The binder covered a patch of β-sheet on a GCN5-related N-acetyltransferase from Exiguobacterium. The strands there presented aromatic and aliphatic side chains mixed with a few polar ones, and the adjoining loops carried acidic residues.

Target sequence: MMEITSGTTEDGQWIREQLIAYNRQHVPATLFTETEPYCFLAWDEDEQLLGGVTASYVWNHLQVHFLWVDPENRIGGTGKQLMAKIESIAEEKSCSKILLDTFSFQAPGFYEKLGFEEYGRLPDHPAEGQTQYFFVKHL

Starting design, a 68-residue minibinder: GRRARLYQAIGDVAAANGLDPDKVFADSFAFFILLMLFSMLDKSKDPEERAELRQAIQDYVDQLRAQQ

Predicted structure:
């Protein structure tokens, strides 16, 4: 008879290690690299924080986690410059793609202008009338 | 300058809450969230907004502490 029980954080870590070992059997060795985090910050001449971006290098792509531009920032192009740095890193690492997601109430058109393409969406999320978009830029 | 003041504030709040500041600085996500919140706090002149930002900072460091 099968029984399902609550596990501990240690049990979860062991399971994670089993999955990693399984993935090593299926992911080409040239792509199975350690995740590398990236964070870039934009500052003005008065050391005001204008914005920032975080991403991770995983397998053969960069996953962007956050892009934030201070809404009071009057220097145009901060988001574009931060994303240009992300693209530079992706080229340096020979990534095949950059991935991100964003919501309809943020600025999905910004990413489209940078050459990102929608590959999926989740309608009525997180709330009715809103959409989560999933974007990729092939390099 | 301002950047140094923000970094000091991050280190101070980490230490005051039983966190290793070096580990906070090495955690890109935690560092970015705290830097953003302290940057907003540094610029804010609205007492109510300042109180909300201080609470958000405390809530986040409490979350980090619970993950130890």
């Amino acid at each position: 008879m099968m029984e399902i029980t609550s596990g501990t954080t240690e049990d979860g870590q062991w399971i994670r290690e089993q999955l990693i070992a399984y993935n090593r059997q299926h992911v080409p060795a040239t792509l199975f690299t350690e995740t590398e985090p990236y964070c870039f910050l934009a500052w003005d001449e008065d050391e005001q924080l204008l914005g920032g971006v975080t991403a991770s290098y995983v397998w053969n792509h960069l996953q962007v986690h956050f892009l934030w531009v201070d809404p009071e920032n009057r220097i145009g192009g901060t988001g574009k410059q931060l994303m240009a740095k992300i693209e530079s890193i992706a080229e340096e690492k020979s990534c095949s793609k950059i991935l991100l997601d964003t919501f309809s109430f943020q600025a999905p058109g910004f990413y489209e202008k940078l050459g990102f393409e929608e590959y999926g969406r989740l309608p009525d999320h997180p709330a009715e009338g809103q959409t989560q978009y999933f974007f990729v830029k092939h390099l | 300058g301002r950047r140094a003041r923000l970094y000091q504030a991050i280190g101070d709040v980490a230490a005051a809450n039983g966190l290793d500041p070096d580990k906070v600085f090495a955690d890109s996500f935690a560092f970015f969230i705290l830097l953003m919140l302290f940057s907003m706090l540094d610029k804010s002149k609205d007492p109510e907004e300042r109180a909300e930002l201080r609470q958000a900072i405390q809530d986040y460091v409490d979350q980090l502490r619970a993950q130890q």

All structures and effects on binding described here were predicted by a model and are not experimental findings.

The binder's third helix lay across the strands and reached the target loop holding D70 and E72, while its first helix met target W43 and the loop from D46 to Q48. Every replacement was made in the binder, and each variant was built on and compared with the best design so far, called the reference.

## Variant 1: K43→R

Binder K43 lay against target Q48 and formed salt bridges with D70 and E72. The replacement was predicted to be helpful, and this variant became the reference. Arginine kept the Q48 contact and the D70 bridge and now packed against E72. Elsewhere, binder M40 reached target W68 and binder F31 eased off target L41. The broad guanidinium group probably suited the acidic loop by offering packing surface as well as charge.

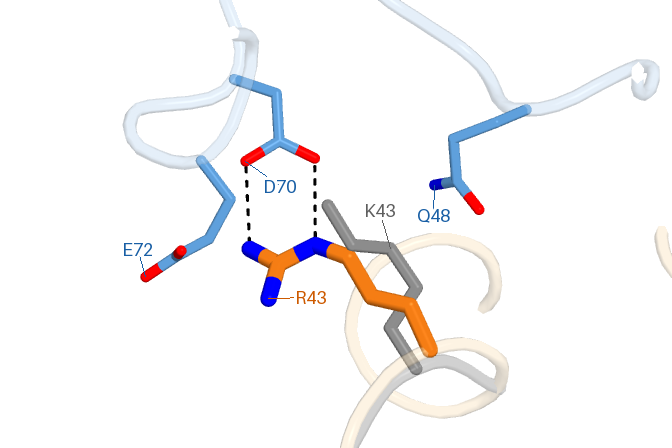
K43→R beside target Q48, D70 and E72, with the old side chain gray, the new one orange and target residues blue. In every panel, a dashed line is a polar contact in that particular model; the description keeps to bonds found in a majority of the models.

## Variant 2: L35→P + M36→R

Binder L35 sat among target L41, W43 and L49, and M36 rested on target W68. The variant scored far below the reference, and the model could not place it reliably. Proline likely distorted the helix, while arginine brought charge to a hydrophobic contact; either could have been responsible.

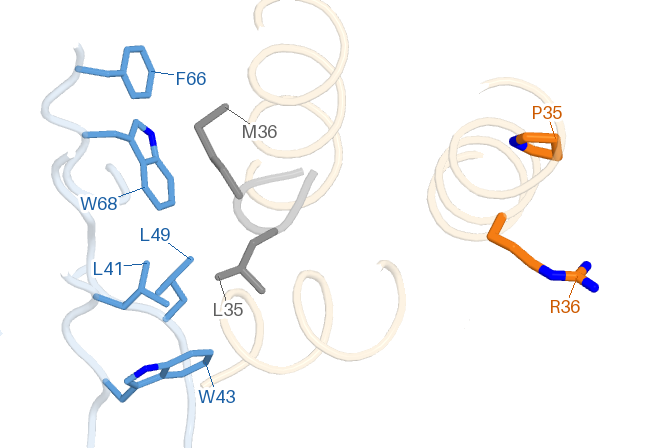
L35→P + M36→R laid onto the reference pose, with target L41, W43, L49, F66 and W68.

## Variant 3: R3→W + M36→W

Binder R3 lay along target W43 and E47, with a backbone hydrogen bond to E47, and M36 touched target W68. By the model, this pair made the design far less likely to bind. No dependable pose emerged. Rigid indole rings may have fitted poorly where flexible chains had been.

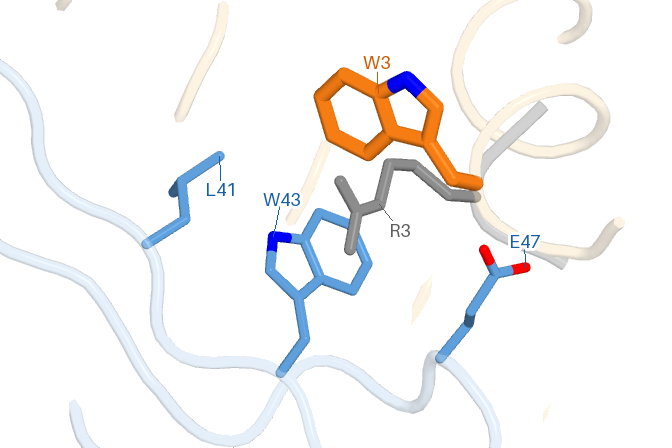
R3→W laid onto the reference pose, near target L41, W43 and E47.

## Variant 4: R3→V

Here binder R3, the neighbor of target W43 and E47, was changed alone. Valine was predicted to be very harmful and left the binder's placement uncertain. A short, branched side chain probably could not reach along the tryptophan, and it offered no positive charge to the acidic loop. Valine also tends to disfavor helices.

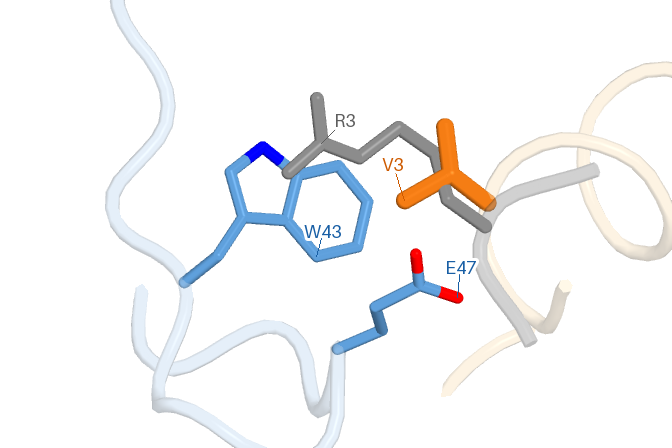
R3→V beside target W43 and E47.

## Variant 5: R3→H + R43→Y

Binder R3 contacted target W43 and E47, while R43 touched target Q48 and E72 and paired with D70. The result fell far below the reference, without a trustworthy pose. Losing positive charge beside both acidic loops was a plausible cause, though the two effects could not be separated.

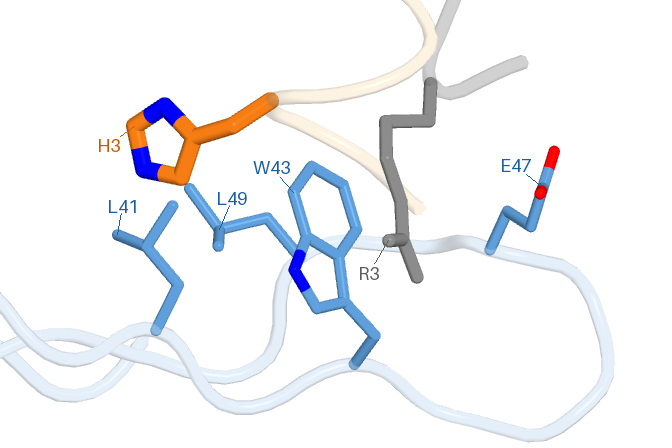
R3→H laid onto the reference pose, with target L41, W43, E47 and L49.

## Variant 6: F32→Y + L35→H

Binder F32 nestled among target L41, G52, T54, F66 and W68, and L35 covered target L41, W43 and L49. Together the replacements were predicted to be very harmful, and the model settled on no clear arrangement. Both put polar groups into the hydrophobic center, where they may have lacked hydrogen-bond partners.

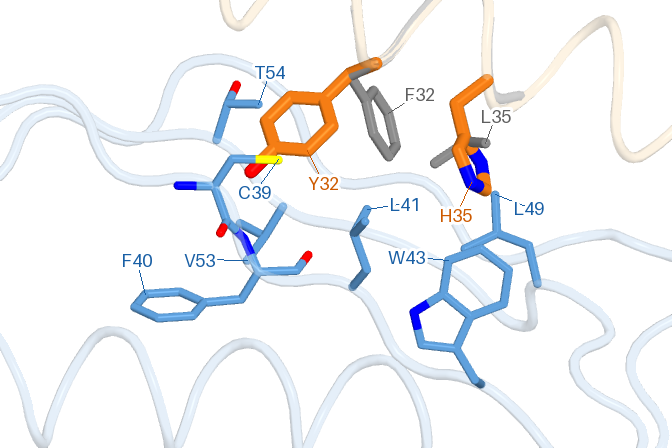
F32→Y + L35→H laid onto the reference pose, with target residues including L41, W43, L49 and T54.

## Variant 7: S28→L

Binder S28 only grazed target P37 and T54. With leucine, the design was far less likely to bind, by the model, and had no reliable pose. The larger side chain probably crowded the sheet, which suggested that a light contact need not mean spare room.

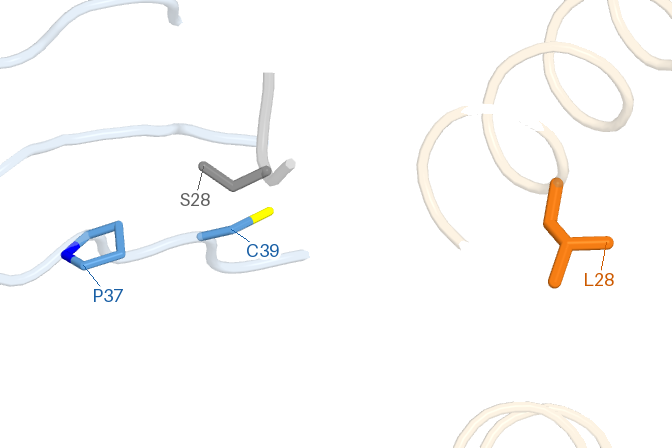
S28→L laid onto the reference pose, near target P37 and C39.

## Variant 8: M36→R + R43→K

Binder M36 leaned on target W68, and R43 engaged target Q48, D70 and E72. This variant scored far below the reference and could not be placed with confidence. Because lysine had been compatible with the starting interface, suspicion fell mainly on M36→R, whose charge may have been costly to bury against W68.

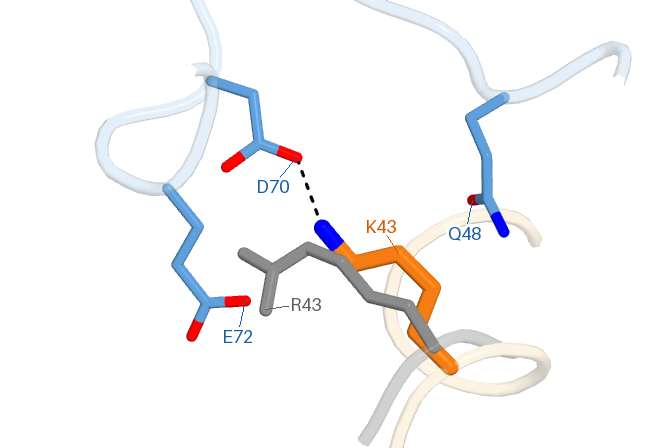
R43→K beside target Q48, D70 and E72.

## Variant 9: F29→L + S39→Q

Binder F29 rested on target F66, while S39 touched target L49 and hydrogen-bonded to Q48. The combination was predicted to be harmful. Leucine still met F66, and glutamine formed hydrogen bonds to target D70 and the L49 backbone, but binder L6 and M40 lost their packing on target W43 and W68, respectively. The longer side chain at 39 may have shifted the binder, costing more than its new bonds returned.

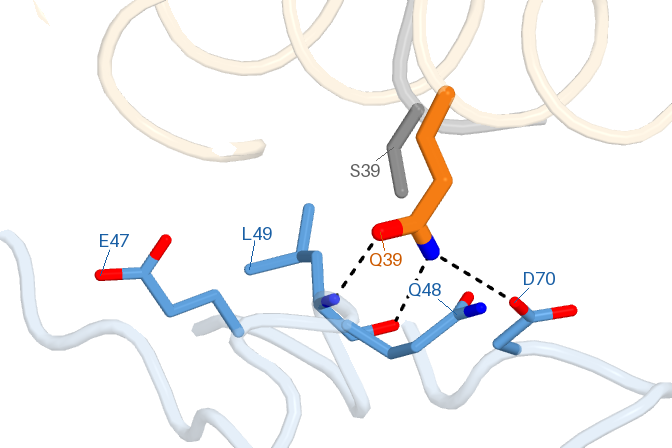
S39→Q among target E47, Q48, L49 and D70.

## Variant 10: L35→A + R43→K

Binder L35 filled the space by target L41, W43 and L49, and R43 met target Q48, D70 and E72. The variant scored below the reference. Lysine kept the D70 salt bridge, but alanine only brushed L49, and binder F32 traded target L41 for C39. Lost hydrophobic bulk probably added to the cost of undoing K43→R.

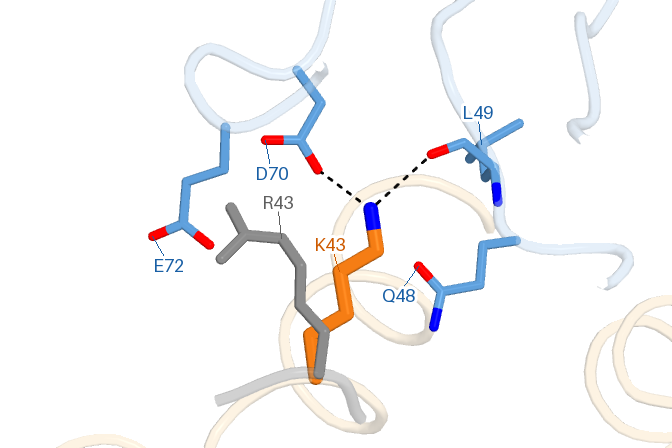
R43→K with target Q48, L49, D70 and E72.

## Variant 11: F31→V + M36→L

Binder F31 made only glancing contact with target L41, and M36 lay on target W68. The model rated this design far less likely to bind and gave it no dependable pose. Both new residues were hydrophobic, and the old contacts did not explain so large a drop.

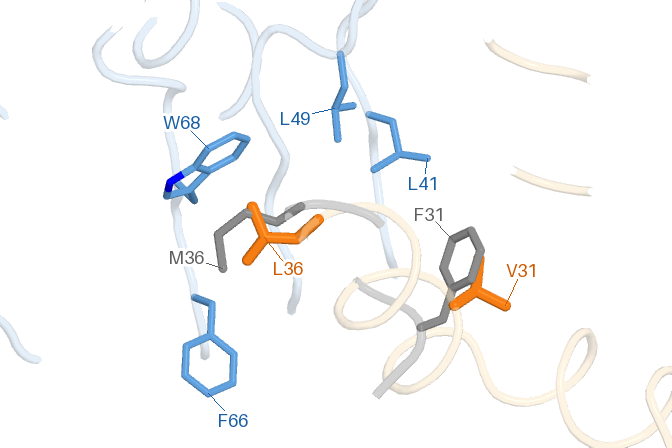
F31→V + M36→L near target L41, L49, F66 and W68.

## Variant 12: S28→A + F29→D

Binder S28 skimmed target P37 and T54, and F29 packed against target F66. This pair scored far above the reference, and both replacements were carried forward. Aspartate hydrogen-bonded to target T54 and H65 while packing against H65 and F66. Alanine lightly touched target P37, Y38, C39 and T54, and binder F31 settled onto target C39 and L41. Aspartate probably satisfied polar groups that phenylalanine could not, and alanine may have steadied the helix, but neither was tested alone.

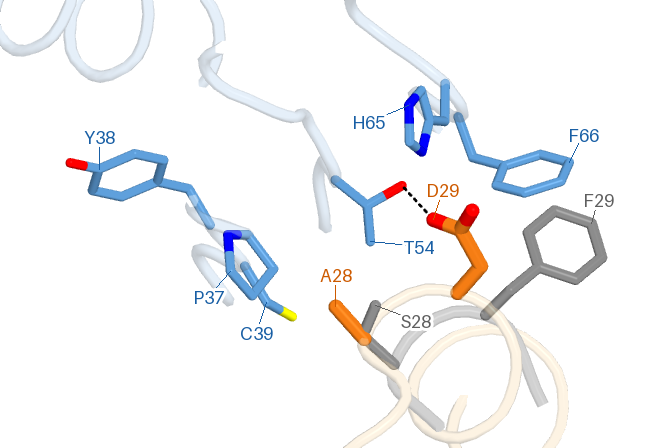
S28→A + F29→D with target P37, Y38, C39, T54, H65 and F66.

## Variant 13: R3→K + Q68→S

In the new reference, binder R3 lay against target W43 and E47 and formed a salt bridge with E47; the binder's terminal Q68 had no lasting target contact. The replacements were predicted to be harmless but brought no gain and were not kept. Lysine lost the salt bridge yet preserved the packing and backbone hydrogen bond, suggesting that another long, positive side chain could serve here.

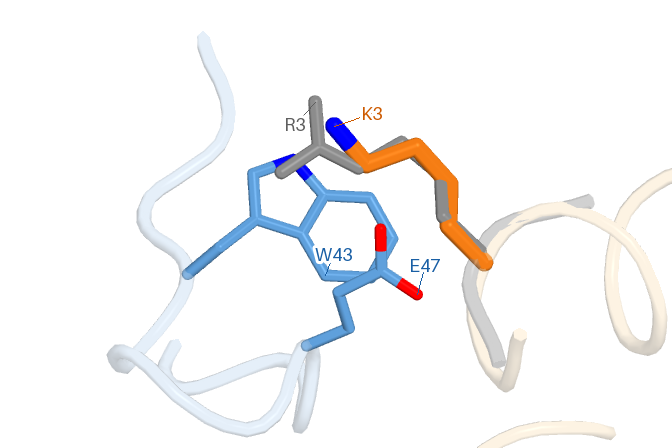
R3→K beside target W43 and E47.

## Variant 14: M36→L + R43→Y

Binder M36 touched target W68, while R43 paired with target D70 and rested on E72. By the model, the variant was less likely to bind. Leucine still reached W68, but tyrosine only grazed target Q48 and E72, and some contacts from the binder's first helix disappeared. The missing D70 salt bridge was a likely cause, although leucine may have contributed.

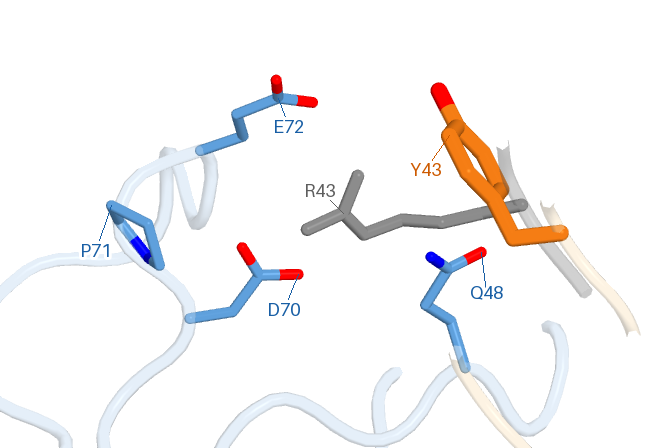
R43→Y near target Q48, D70, P71 and E72.

## Variant 15: R2→K + D29→Y

Binder R2 hydrogen-bonded to the target's D46 backbone and contacted E47 and Q48; D29 bonded to target T54 and H65. The pair was predicted to be very harmful. Lysine held on only to E47, tyrosine merely brushed target F66, and binder R3 lost its backbone bond to E47. Losing hydrogen bonds from both helices probably accounted for the drop.

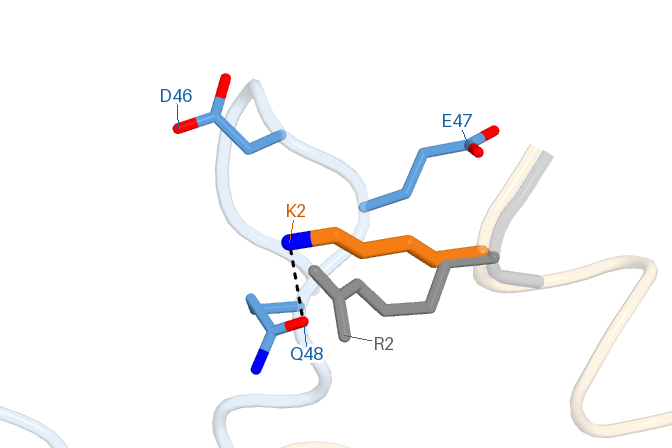
R2→K beside target D46, E47 and Q48.

## Variant 16: D29→I

Binder D29 had hydrogen bonds to target T54 and H65 and also touched F66. Isoleucine scored far below the reference, with no reliable placement. This single replacement showed that the position mattered in its own right, probably because a branched hydrocarbon could not supply those polar bonds.

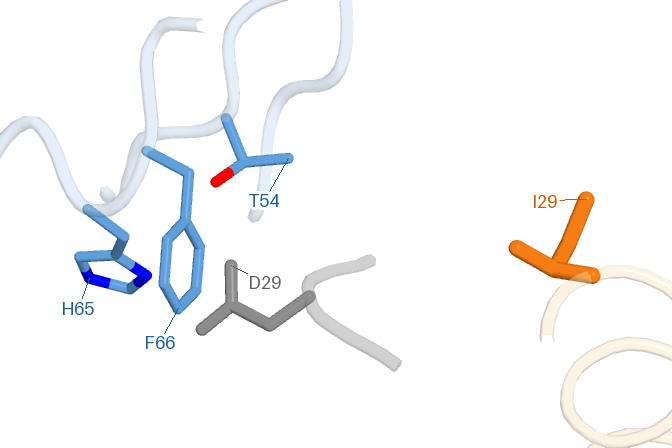
D29→I laid onto the reference pose, with target T54, H65 and F66.

## Variant 17: F31→W

Binder F31 lay over target C39 and L41. Tryptophan made the design less likely to bind, by the model. Despite its size, it made only faint contact with either residue, so the larger ring probably could not sit as closely.

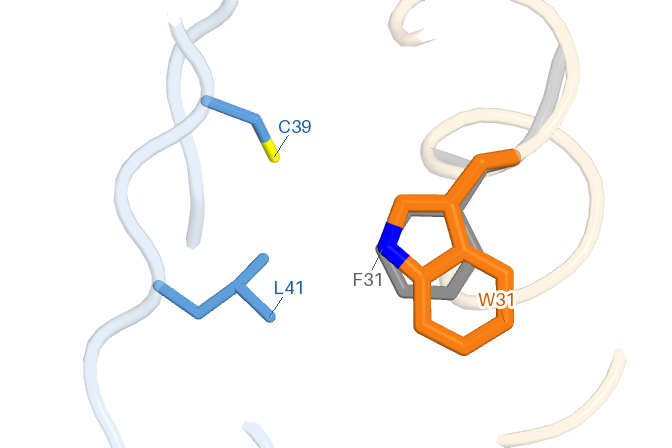
F31→W beside target C39 and L41.

## Variant 18: R3→E + F32→L

Binder R3 touched target W43 and paired with E47, and F32 spanned target L41, G52, T54, F66 and W68. The variant scored far below the reference. Glutamate kept the W43 contact and backbone bond but lost the salt bridge, and binder Y7 left W43. Leucine gained target V53 but no longer reached L41 or W68. Charge repulsion and thinner central packing probably both contributed.

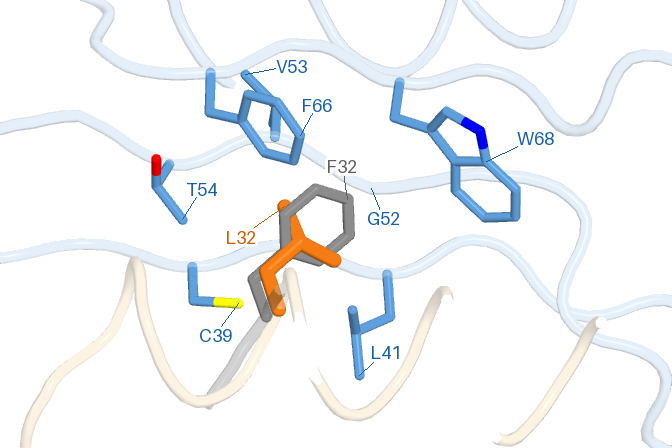
F32→L among target C39, L41, G52, V53, T54, F66 and W68.

## Variant 19: F32→L + L35→V

Binder F32 stretched across the target sheet from L41 to F66 and W68, and L35 met target L41, W43 and L49. Shrinking both was predicted to be harmful. Leucine packed only against target G52, V53 and T54, valine lost W43, and binder D29 lost its hydrogen bond to target H65. The smaller side chains apparently underfilled the center.

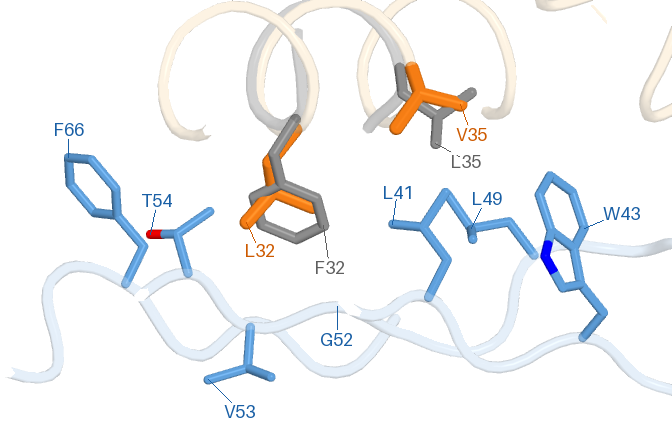
F32→L + L35→V with target L41, W43, L49, G52, V53, T54 and F66.

## The best design and what the predictions favor

Variant 12 was the best overall. It carried S28→A + F29→D + K43→R, scored far above the starting design and had a confidently predicted interface.

Final sequence: GRRARLYQAIGDVAAANGLDPDKVFADADAFFILLMLFSMLDRSKDPEERAELRQAIQDYVDQLRAQQ

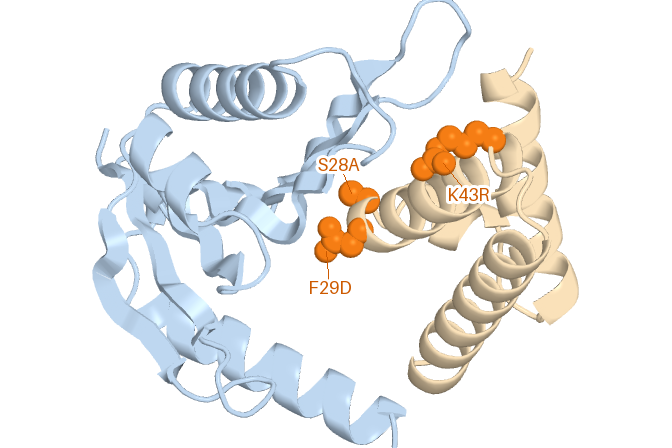
The final complex, with the target pale blue, the binder pale orange and the side chains from S28→A + F29→D + K43→R as orange spheres.

The predictions favored a closely fitted hydrophobic center on the binder's third helix: phenylalanine at 32 across the sheet, leucine at 35 against target L41, W43 and L49, phenylalanine at 31 over target C39 and L41, and flexible methionine at 36 on target W68. The evidence for positions 32, 35 and 36 came only from paired replacements.

Around that center, they favored a small residue at binder position 28, aspartate at 29 to bond with target T54 and H65, and long, positive side chains facing the acidic loops: arginine at 43, arginine or lysine at 3, and, less certainly, arginine at 2. They argued against bulk at 28, hydrophobic residues at 29, a larger ring at 31, loss of positive charge at 3 or 43, and proline, polar groups or smaller side chains in the center.